# Side-chain preferences at a minibinder interface with a minor tail protein

The starting design was an 85-residue helical minibinder directed at a minor tail protein, whose sequence here may cover only one domain.

Target: MSIANYLENKVLDKVFRNTDFTVSGAWVRLHTGDPGEDGTANGATETTRKSATFGSAASSGSISTTADMTWTSYPAAETITHISLWDASTAGNALWKGALTASRTLAIGNTFTISSGSLTITLD

Starting design: SEEEIYKFLLDLAKKNPALLRIAFSRIRSFLESLKGDKNNPAWQIIAFAAIRLFRLLVRARRELKGGGGDEKDEEKEEEEEEKSS

Here is the predicted structure of the unmutated complex.
């Protein structure tokens, strides 16, 4: 996973300009290719974002999701290759982005699940 | 990109070394305030972004000092001063 421009700039502003910010939650959006630095490229036909929750940071230097994220009745035949992580369920700002370990080819009506623990942010 | 940010941080530190100490202090305070913050329910993903920045700052400090870690000696002296007061 890589940090998106918005979060990178917010952290820099906090550190060097002491400008506070908050992130009210995290939501995952699906992509058919690299989302880009702002998370806006290659969005999947399915635009619904799913809420993500994360456990405490582990001594191994990673955090993982603690619940399943499921999209049902998939609206198109396409391959999901990447995801982006957002601060809102609609609109908002991309925070992180990355490729799936394995892409998933979906057909209309399919169900796609990102299982608990399978989405991980690491310190390298 | 992370390398572009590193070059920016290194150049900033060369021009104003005091900024490194301010940045380290702010990152430490920021990370402490994030833990369990109810106003930031996704605080973990913010914390990891801040930790990545912290690592870049450590790398920049090391490069400026030629790979030496003189900050630990400075922290040790500060602790000694507190004990003596």
């Amino acid at each position: 996973m890589s940090i998106a421009n918005y979060l990178e700039n917010k952290v820099l502003d906090k550190v060097f300009r002491n400008t506070d910010f908050t992130v009210s939650g995290a939501w995952v959006r699906l992509h058919t290719g690299d989302p880009g630095e702002d998370g806006t490229a290659n969005g999947a036909t399915e635009t619904t974002r799913k809420s993500a929750t994360f456990g405490s940071a582990a001594s191994s230097g990673s955090i993982s999701t603690t619940a399943d994220m499921t999209w049902t009745s998939y609206p198109a035949a396409e391959t999901i290759t990447h995801i982006s992580l957002w601060d809102a369920s609609t609109a908002g700002n991309a925070l992180w982005k990355g490729a799936l370990t394995a892409s998933r080819t979906l057909a209309i009506g399919n169900t796609f699940t990102i299982s608990s623990g399978s989405l991980t942010i690491t310190l390298d | 990109s992370e390398e572009e940010i590193y070059k920016f941080l290194l150049d900033l530190a060369k021009k104003n070394p005091a900024l490194l100490r301010i940045a380290f202090s702010r990152i430490r305070s920021f990370l402490e305030s994030l833990k369990g913050d109810k106003n930031n329910p996704a605080w973990q993903i913010i914390a990891f972004a801040a930790i990545r920045l912290f690592r870049l700052l450590v790398r920049a400090r090391r490069e400026l000092k030629g790979g030496g870690g003189d900050e630990k000696d400075e922290e040790k002296e500060e602790e000694e001063e507190e004990k003596s007061s």

Binder helices 1 and 2 lay against a target helix around Val15 and Phe16. The following binder loop ran beside target residues Val23 to Gly25, and helix 3 bridged the target's helical residues and strands. All structures and changes in binding came from computation, not experiment. Each variant was built from and compared with the template, the best design so far.

## The loop and helix 2

Ala42Lys, in the binder loop, sent computed binding sharply down. The alanine had rested against target Gly25, whereas the lysine variant could not be placed reliably. A long, charged side chain probably lacked room so near the target backbone.

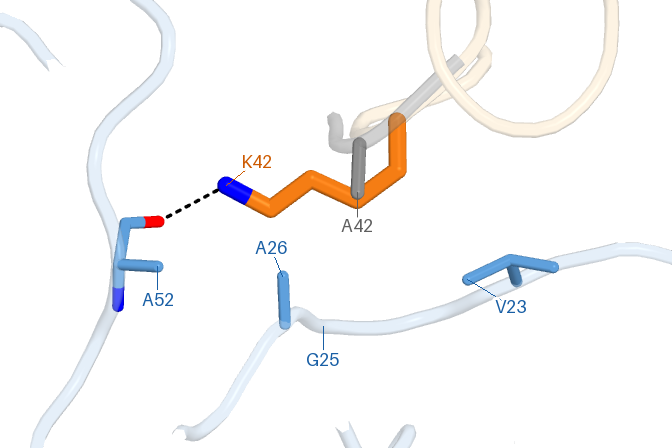
Ala42Lys near target Val23, Gly25 and Ala26, with the old side chain gray, the new one orange and target residues blue. Only one of the repeated predictions is pictured each time, with dashes for its possible hydrogen bonds; the text follows the consensus of the predictions, so the two can differ.

Arg26Leu + Phe30Val, in helix 2, ranked far worse. The arginine had hydrogen-bonded to the backbone of target Val15 and touched Asn18, while the phenylalanine lay against target Lys14 and Phe21. No dependable complex emerged. Leucine cannot donate that bond and valine covers less surface, but the effects were not separated.

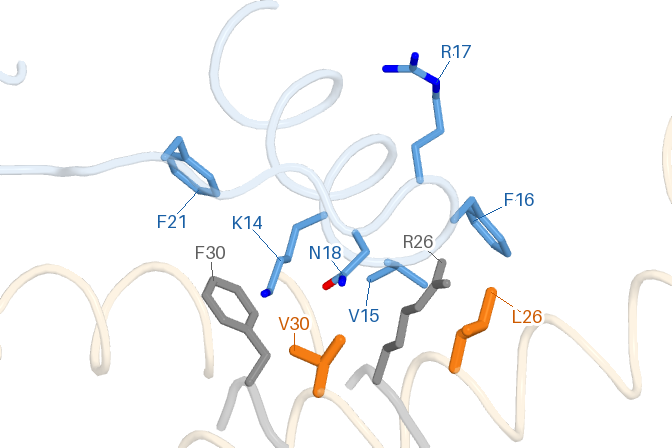
Arg26Leu + Phe30Val with target Lys14, Val15, Asn18 and Phe21.

## The central contacts

Ile46Trp, in helix 3, came out far behind in the prediction. Isoleucine had nestled against target Phe21 and Val23, and with tryptophan the binding mode became uncertain. This nonpolar patch may need a particular shape more than extra bulk.

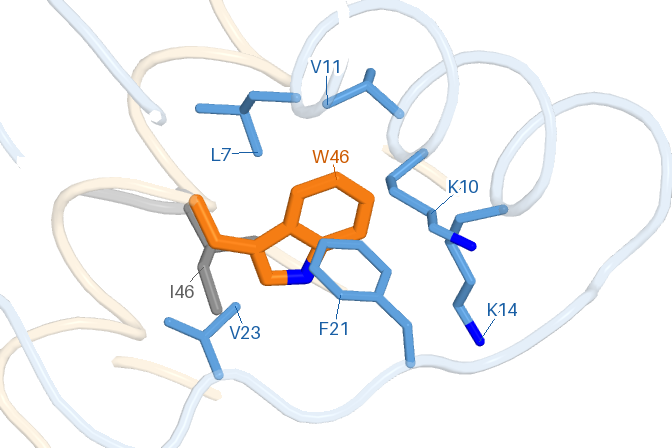
Ile46Trp with target Leu7, Phe21 and Val23.

Ala49Met + Arg52Trp, also in helix 3, had a strongly negative predicted effect. The alanine had faced target Leu7, and the arginine had touched target Ile3 and Trp96 while hydrogen-bonding to the Thr122 backbone. The variant found no settled position, possibly through crowding, loss of the arginine's polar group, or both.

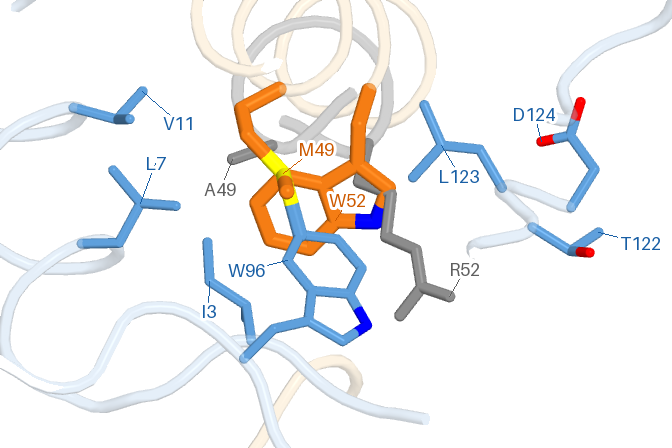
Ala49Met + Arg52Trp with target Ile3, Leu7, Trp96 and Thr122.

Ile46Ala + Phe48Met was expected to hurt binding greatly, and its placement was unreliable. Binder Phe48 had spread from helix 3 across target Gly61 to Ile63 and Ile121 to Leu123. Methionine kept that position nonpolar, while alanine removed most of the side chain facing target Phe21 and Val23. This variant alone could not apportion the loss.

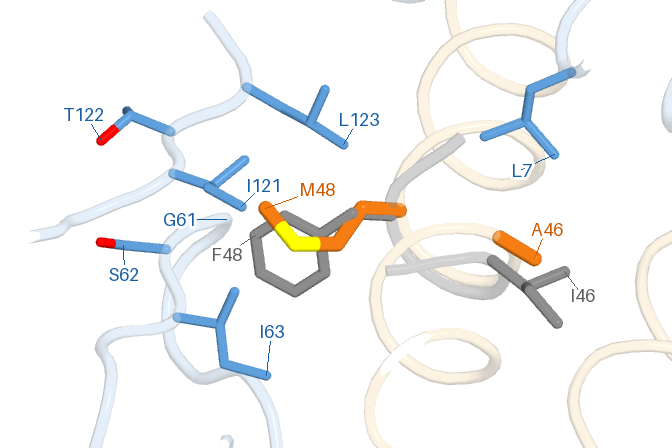
Ile46Ala + Phe48Met with target Leu7, Ile63, Ile121 and Leu123.

Asn39Arg + Ala49Lys ranked much worse, with no trustworthy model of the complex. Binder Asn39, in the loop, had made no consistent contact. The lysine would bring length and charge beside nonpolar target Leu7, a plausible but unisolated cause.

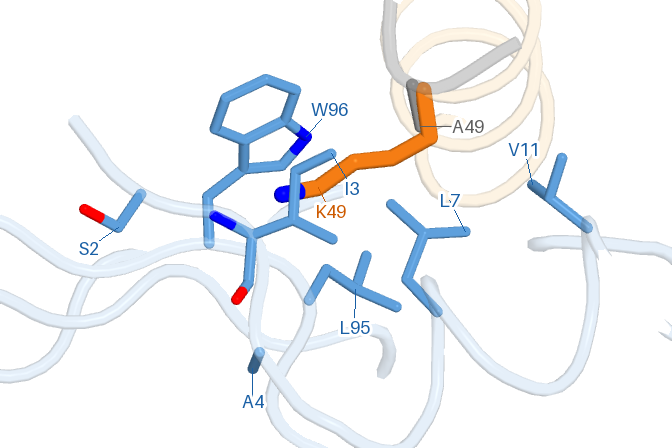
Ala49Lys, laid onto the earlier design's pose, with target Ile3, Leu7 and Trp96.

With Arg26Met alone, computed binding went steeply down and the arrangement of the chains became uncertain. Methionine retains much of arginine's length but cannot donate its hydrogen bond to the target Val15 backbone. The polar tip therefore seemed to matter, consistent with the earlier leucine variant.

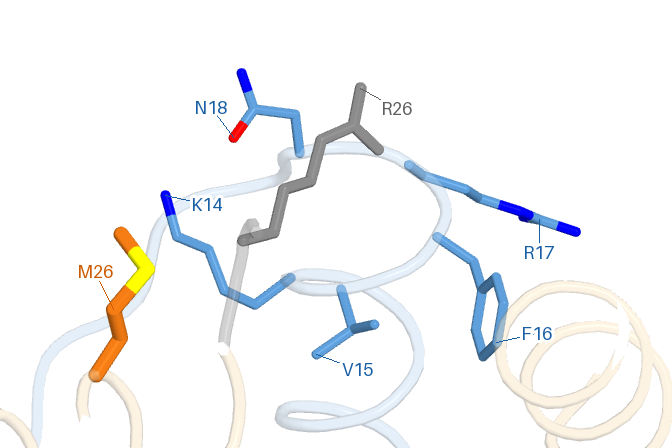
Arg26Met, laid onto the earlier design's pose, with target Val15, Phe16 and Asn18.

Leu53Tyr, in helix 3, finished far behind in the prediction. Leucine had fitted against target Val11, Leu12 and Val15, but the tyrosine variant had no clear placement. A rigid ring with a hydroxyl probably suited this aliphatic surface poorly.

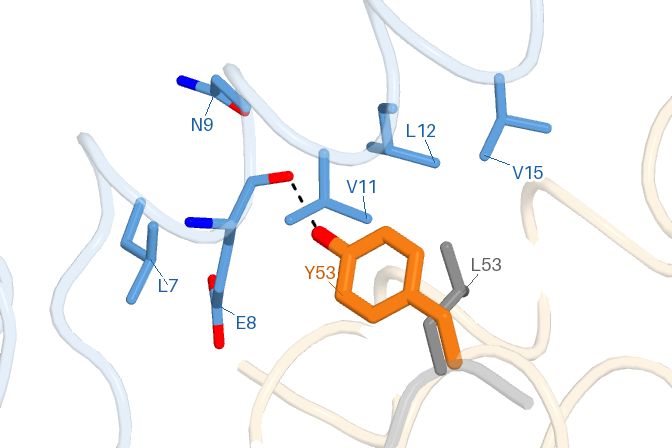
Leu53Tyr with target Val11, Leu12 and Val15.

For Ile46Ala + Ile51Met, the predicted effect was heavily negative, again without a reliable complex. Binder Ile51, in helix 3, had leaned on target Leu123, a contact methionine could plausibly keep. Suspicion fell on Ile46Ala, shared with an earlier variant, which may have left target Phe21 and Val23 poorly covered.

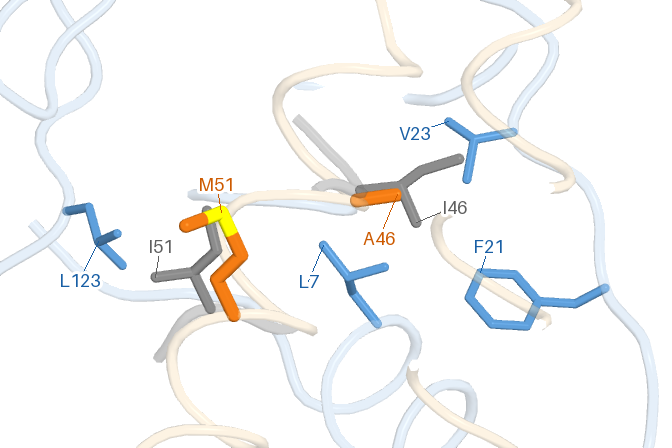
Ile46Ala + Ile51Met with target Phe21, Val23 and Leu123.

Ala49Leu ranked far worse by itself and yielded no convincing binding mode. As with methionine and lysine, a larger side chain replaced the methyl group facing target Leu7. Since leucine is uncharged, limited space was the simplest explanation for all three.

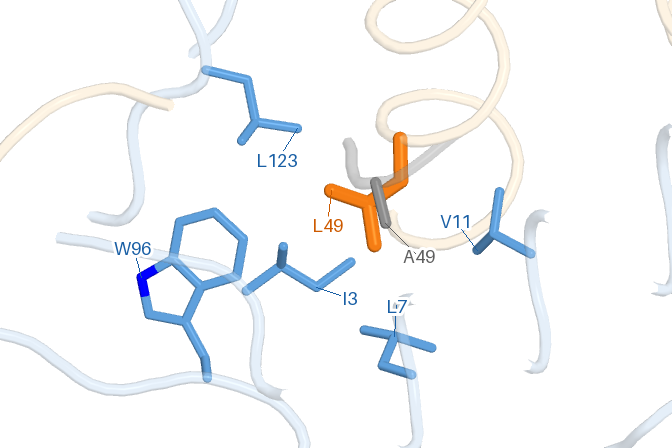
Ala49Leu with target Ile3, Leu7, Val11 and Trp96.

## Helix 1 and the side facing the target's strands

Gln44Phe, early in helix 3, was expected to hurt binding severely. Glutamine had touched target Phe54 and hydrogen-bonded to its backbone. The ring reached target Phe54, Ile63 and Ile121 but gave up that bond, and binder Ile45 lost its backbone hydrogen bond to target Trp96. Binder Arg26 gained a bond to the target Phe16 backbone but left Asn18, and binder Phe48 left target Ala57. The added nonpolar contact apparently did not repay these losses.

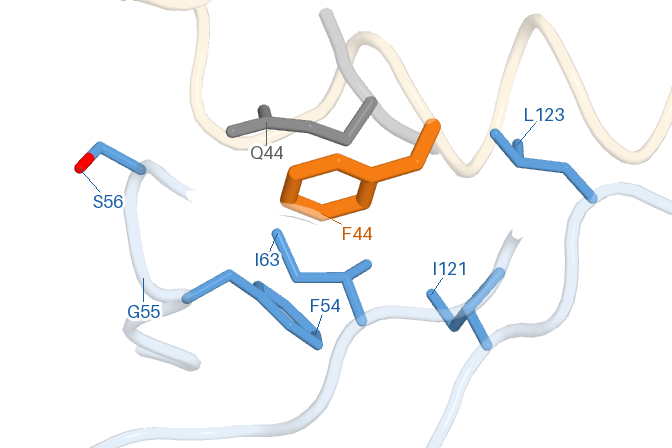
Gln44Phe with target Phe54, Ile63 and Ile121.

Ile46Tyr + Phe48Tyr drove computed binding far down and left the binder's position unresolved. Both edits brought hydroxyls to largely nonpolar contacts, around target Phe21 and Ile121 respectively. Position 46 also received another bulky ring, though either edit could have been responsible.

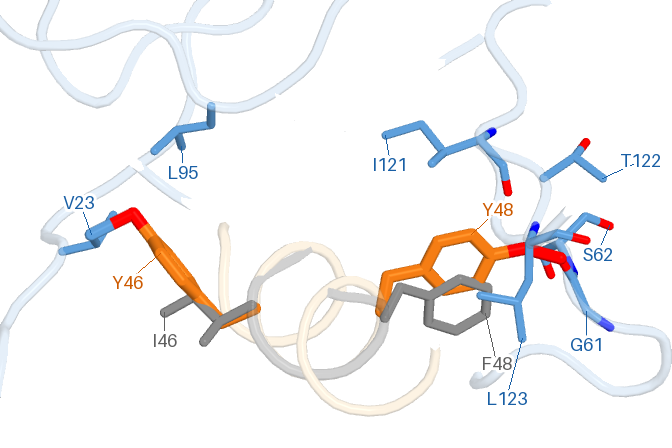
Ile46Tyr + Phe48Tyr with target Val23, Leu95, Ile121 and Leu123.

Phe8Tyr, in helix 1, ranked better and became the template. Neither ring made lasting contact with the target, and elsewhere binder Phe48 lost touch with target Ala57. The contacts did not explain the gain.

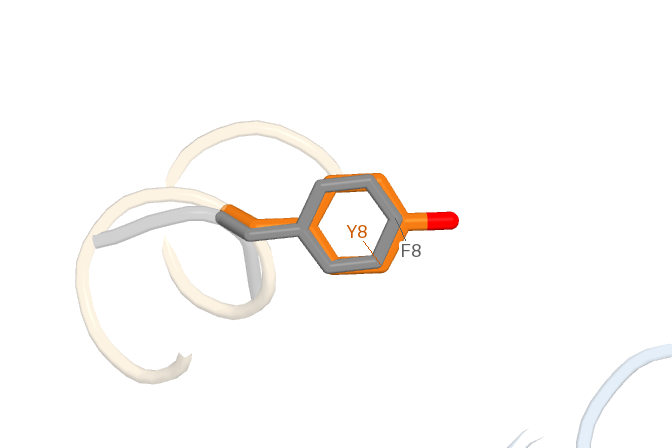
Phe8Tyr, with no target residue close enough to be drawn.

Phe48Met + Ile51Met came out ahead in the prediction and joined Tyr8 in the template. Binder Met48 kept the ring's contacts with target Gly61, Ser62, Ile63, Ile121 and Leu123, and also reached Trp96 and Thr122. Binder Met51 stayed on target Leu123. Flexible chains may have followed this surface more closely, although neither edit could be credited alone. The result further implicated Ile46Ala in the earlier losses, but those variants had lacked Tyr8.

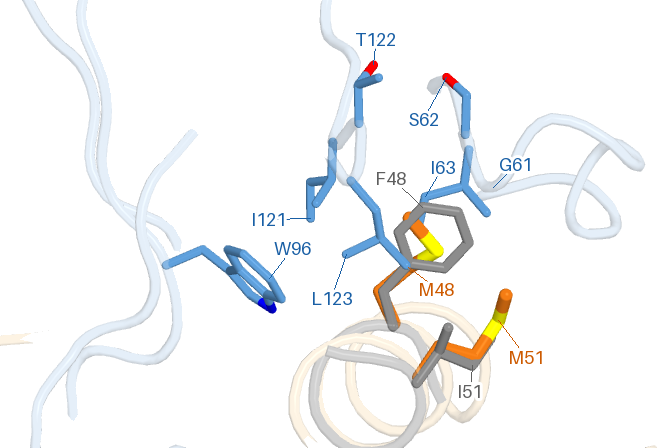
Phe48Met + Ile51Met with target Ile63, Trp96, Ile121, Thr122 and Leu123.

## The loop and its flanking helices

Ala42Gly had a negative predicted effect and was dropped. Glycine formed a backbone-to-backbone hydrogen bond with target Val23 but lost alanine's contact with Gly25. Binder Leu19 also parted from target Phe16, and binder Ile45 from target Ile121. Taken with the lysine variant, this suggested that a methyl group filled the space well, perhaps also steadying the loop.

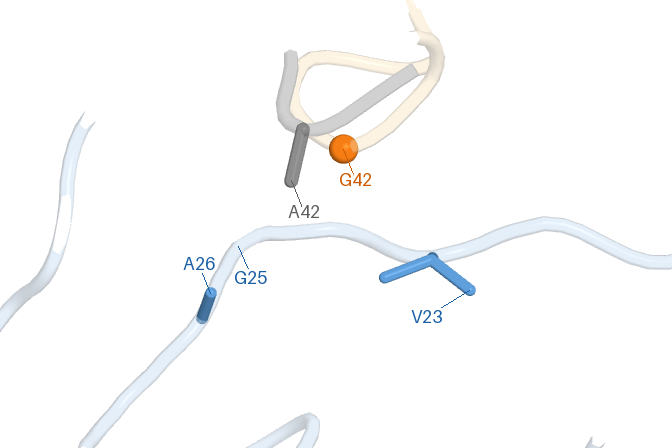
Ala42Gly with target Val23, Gly25 and Ala26.

Phe30Leu + Ile45Val, in helices 2 and 3, left computed binding about level, and the template stood. Binder Leu30 kept target Lys14 but lost Phe21. Binder Val45 lost target Ile121 but kept Phe54, Leu85, Leu95 and the backbone bond to Trp96. Modest trimming thus appeared tolerable, at least in combination.

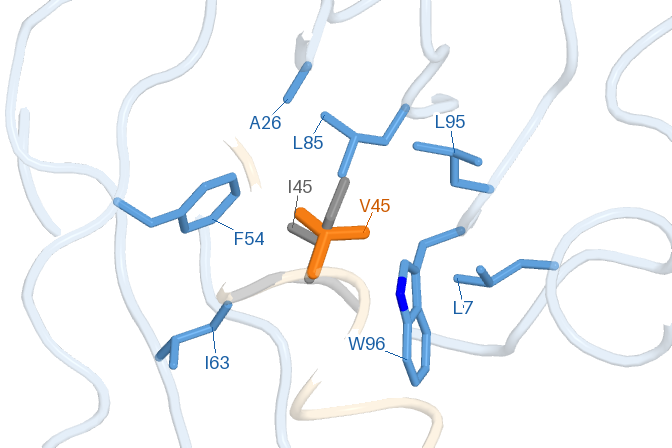
Ile45Val with target Phe54, Leu85, Leu95 and Trp96.

## The whole interface

The best design carried Phe8Tyr + Phe48Met + Ile51Met. It ranked better than the start, and its interface was predicted with confidence.

Final design: SEEEIYKYLLDLAKKNPALLRIAFSRIRSFLESLKGDKNNPAWQIIAMAAMRLFRLLVRARRELKGGGGDEKDEEKEEEEEEKSS

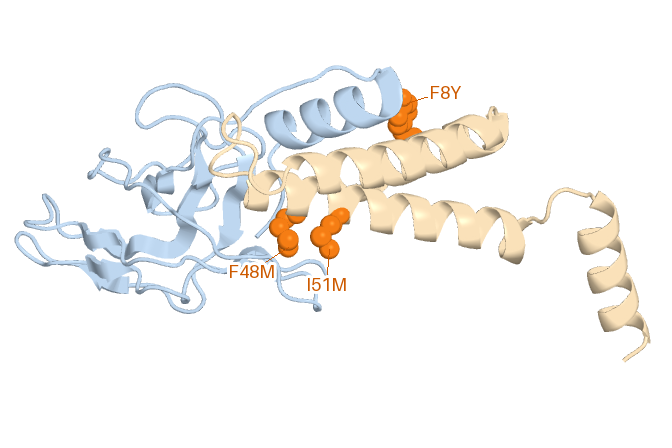
The final complex, with the target pale blue, the binder pale orange and side chains that differ from the start as orange spheres.

The predictions favored a closely fitted nonpolar face on binder helix 3: Ile46 against target Phe21 and Val23, Leu53 against target Val11, Leu12 and Val15, and paired methionines at 48 and 51 around target Leu123. Binder positions 42 and 49 did best as alanine, while 30 and 45 accepted slightly smaller nonpolar residues. Tyr8 was favored for unexplained reasons.

The predictions also favored binder Arg26 and Gln44, whose polar side chains bonded to the target backbone at Val15 and Phe54. Binder Arg52, edited only in a pair, formed a salt bridge with target Glu8 in the final model. They argued against nonpolar replacements at binder positions 26 and 44, bulk at 42 or 49, glycine at 42, large rings at 46 or 53, and probably alanine at 46.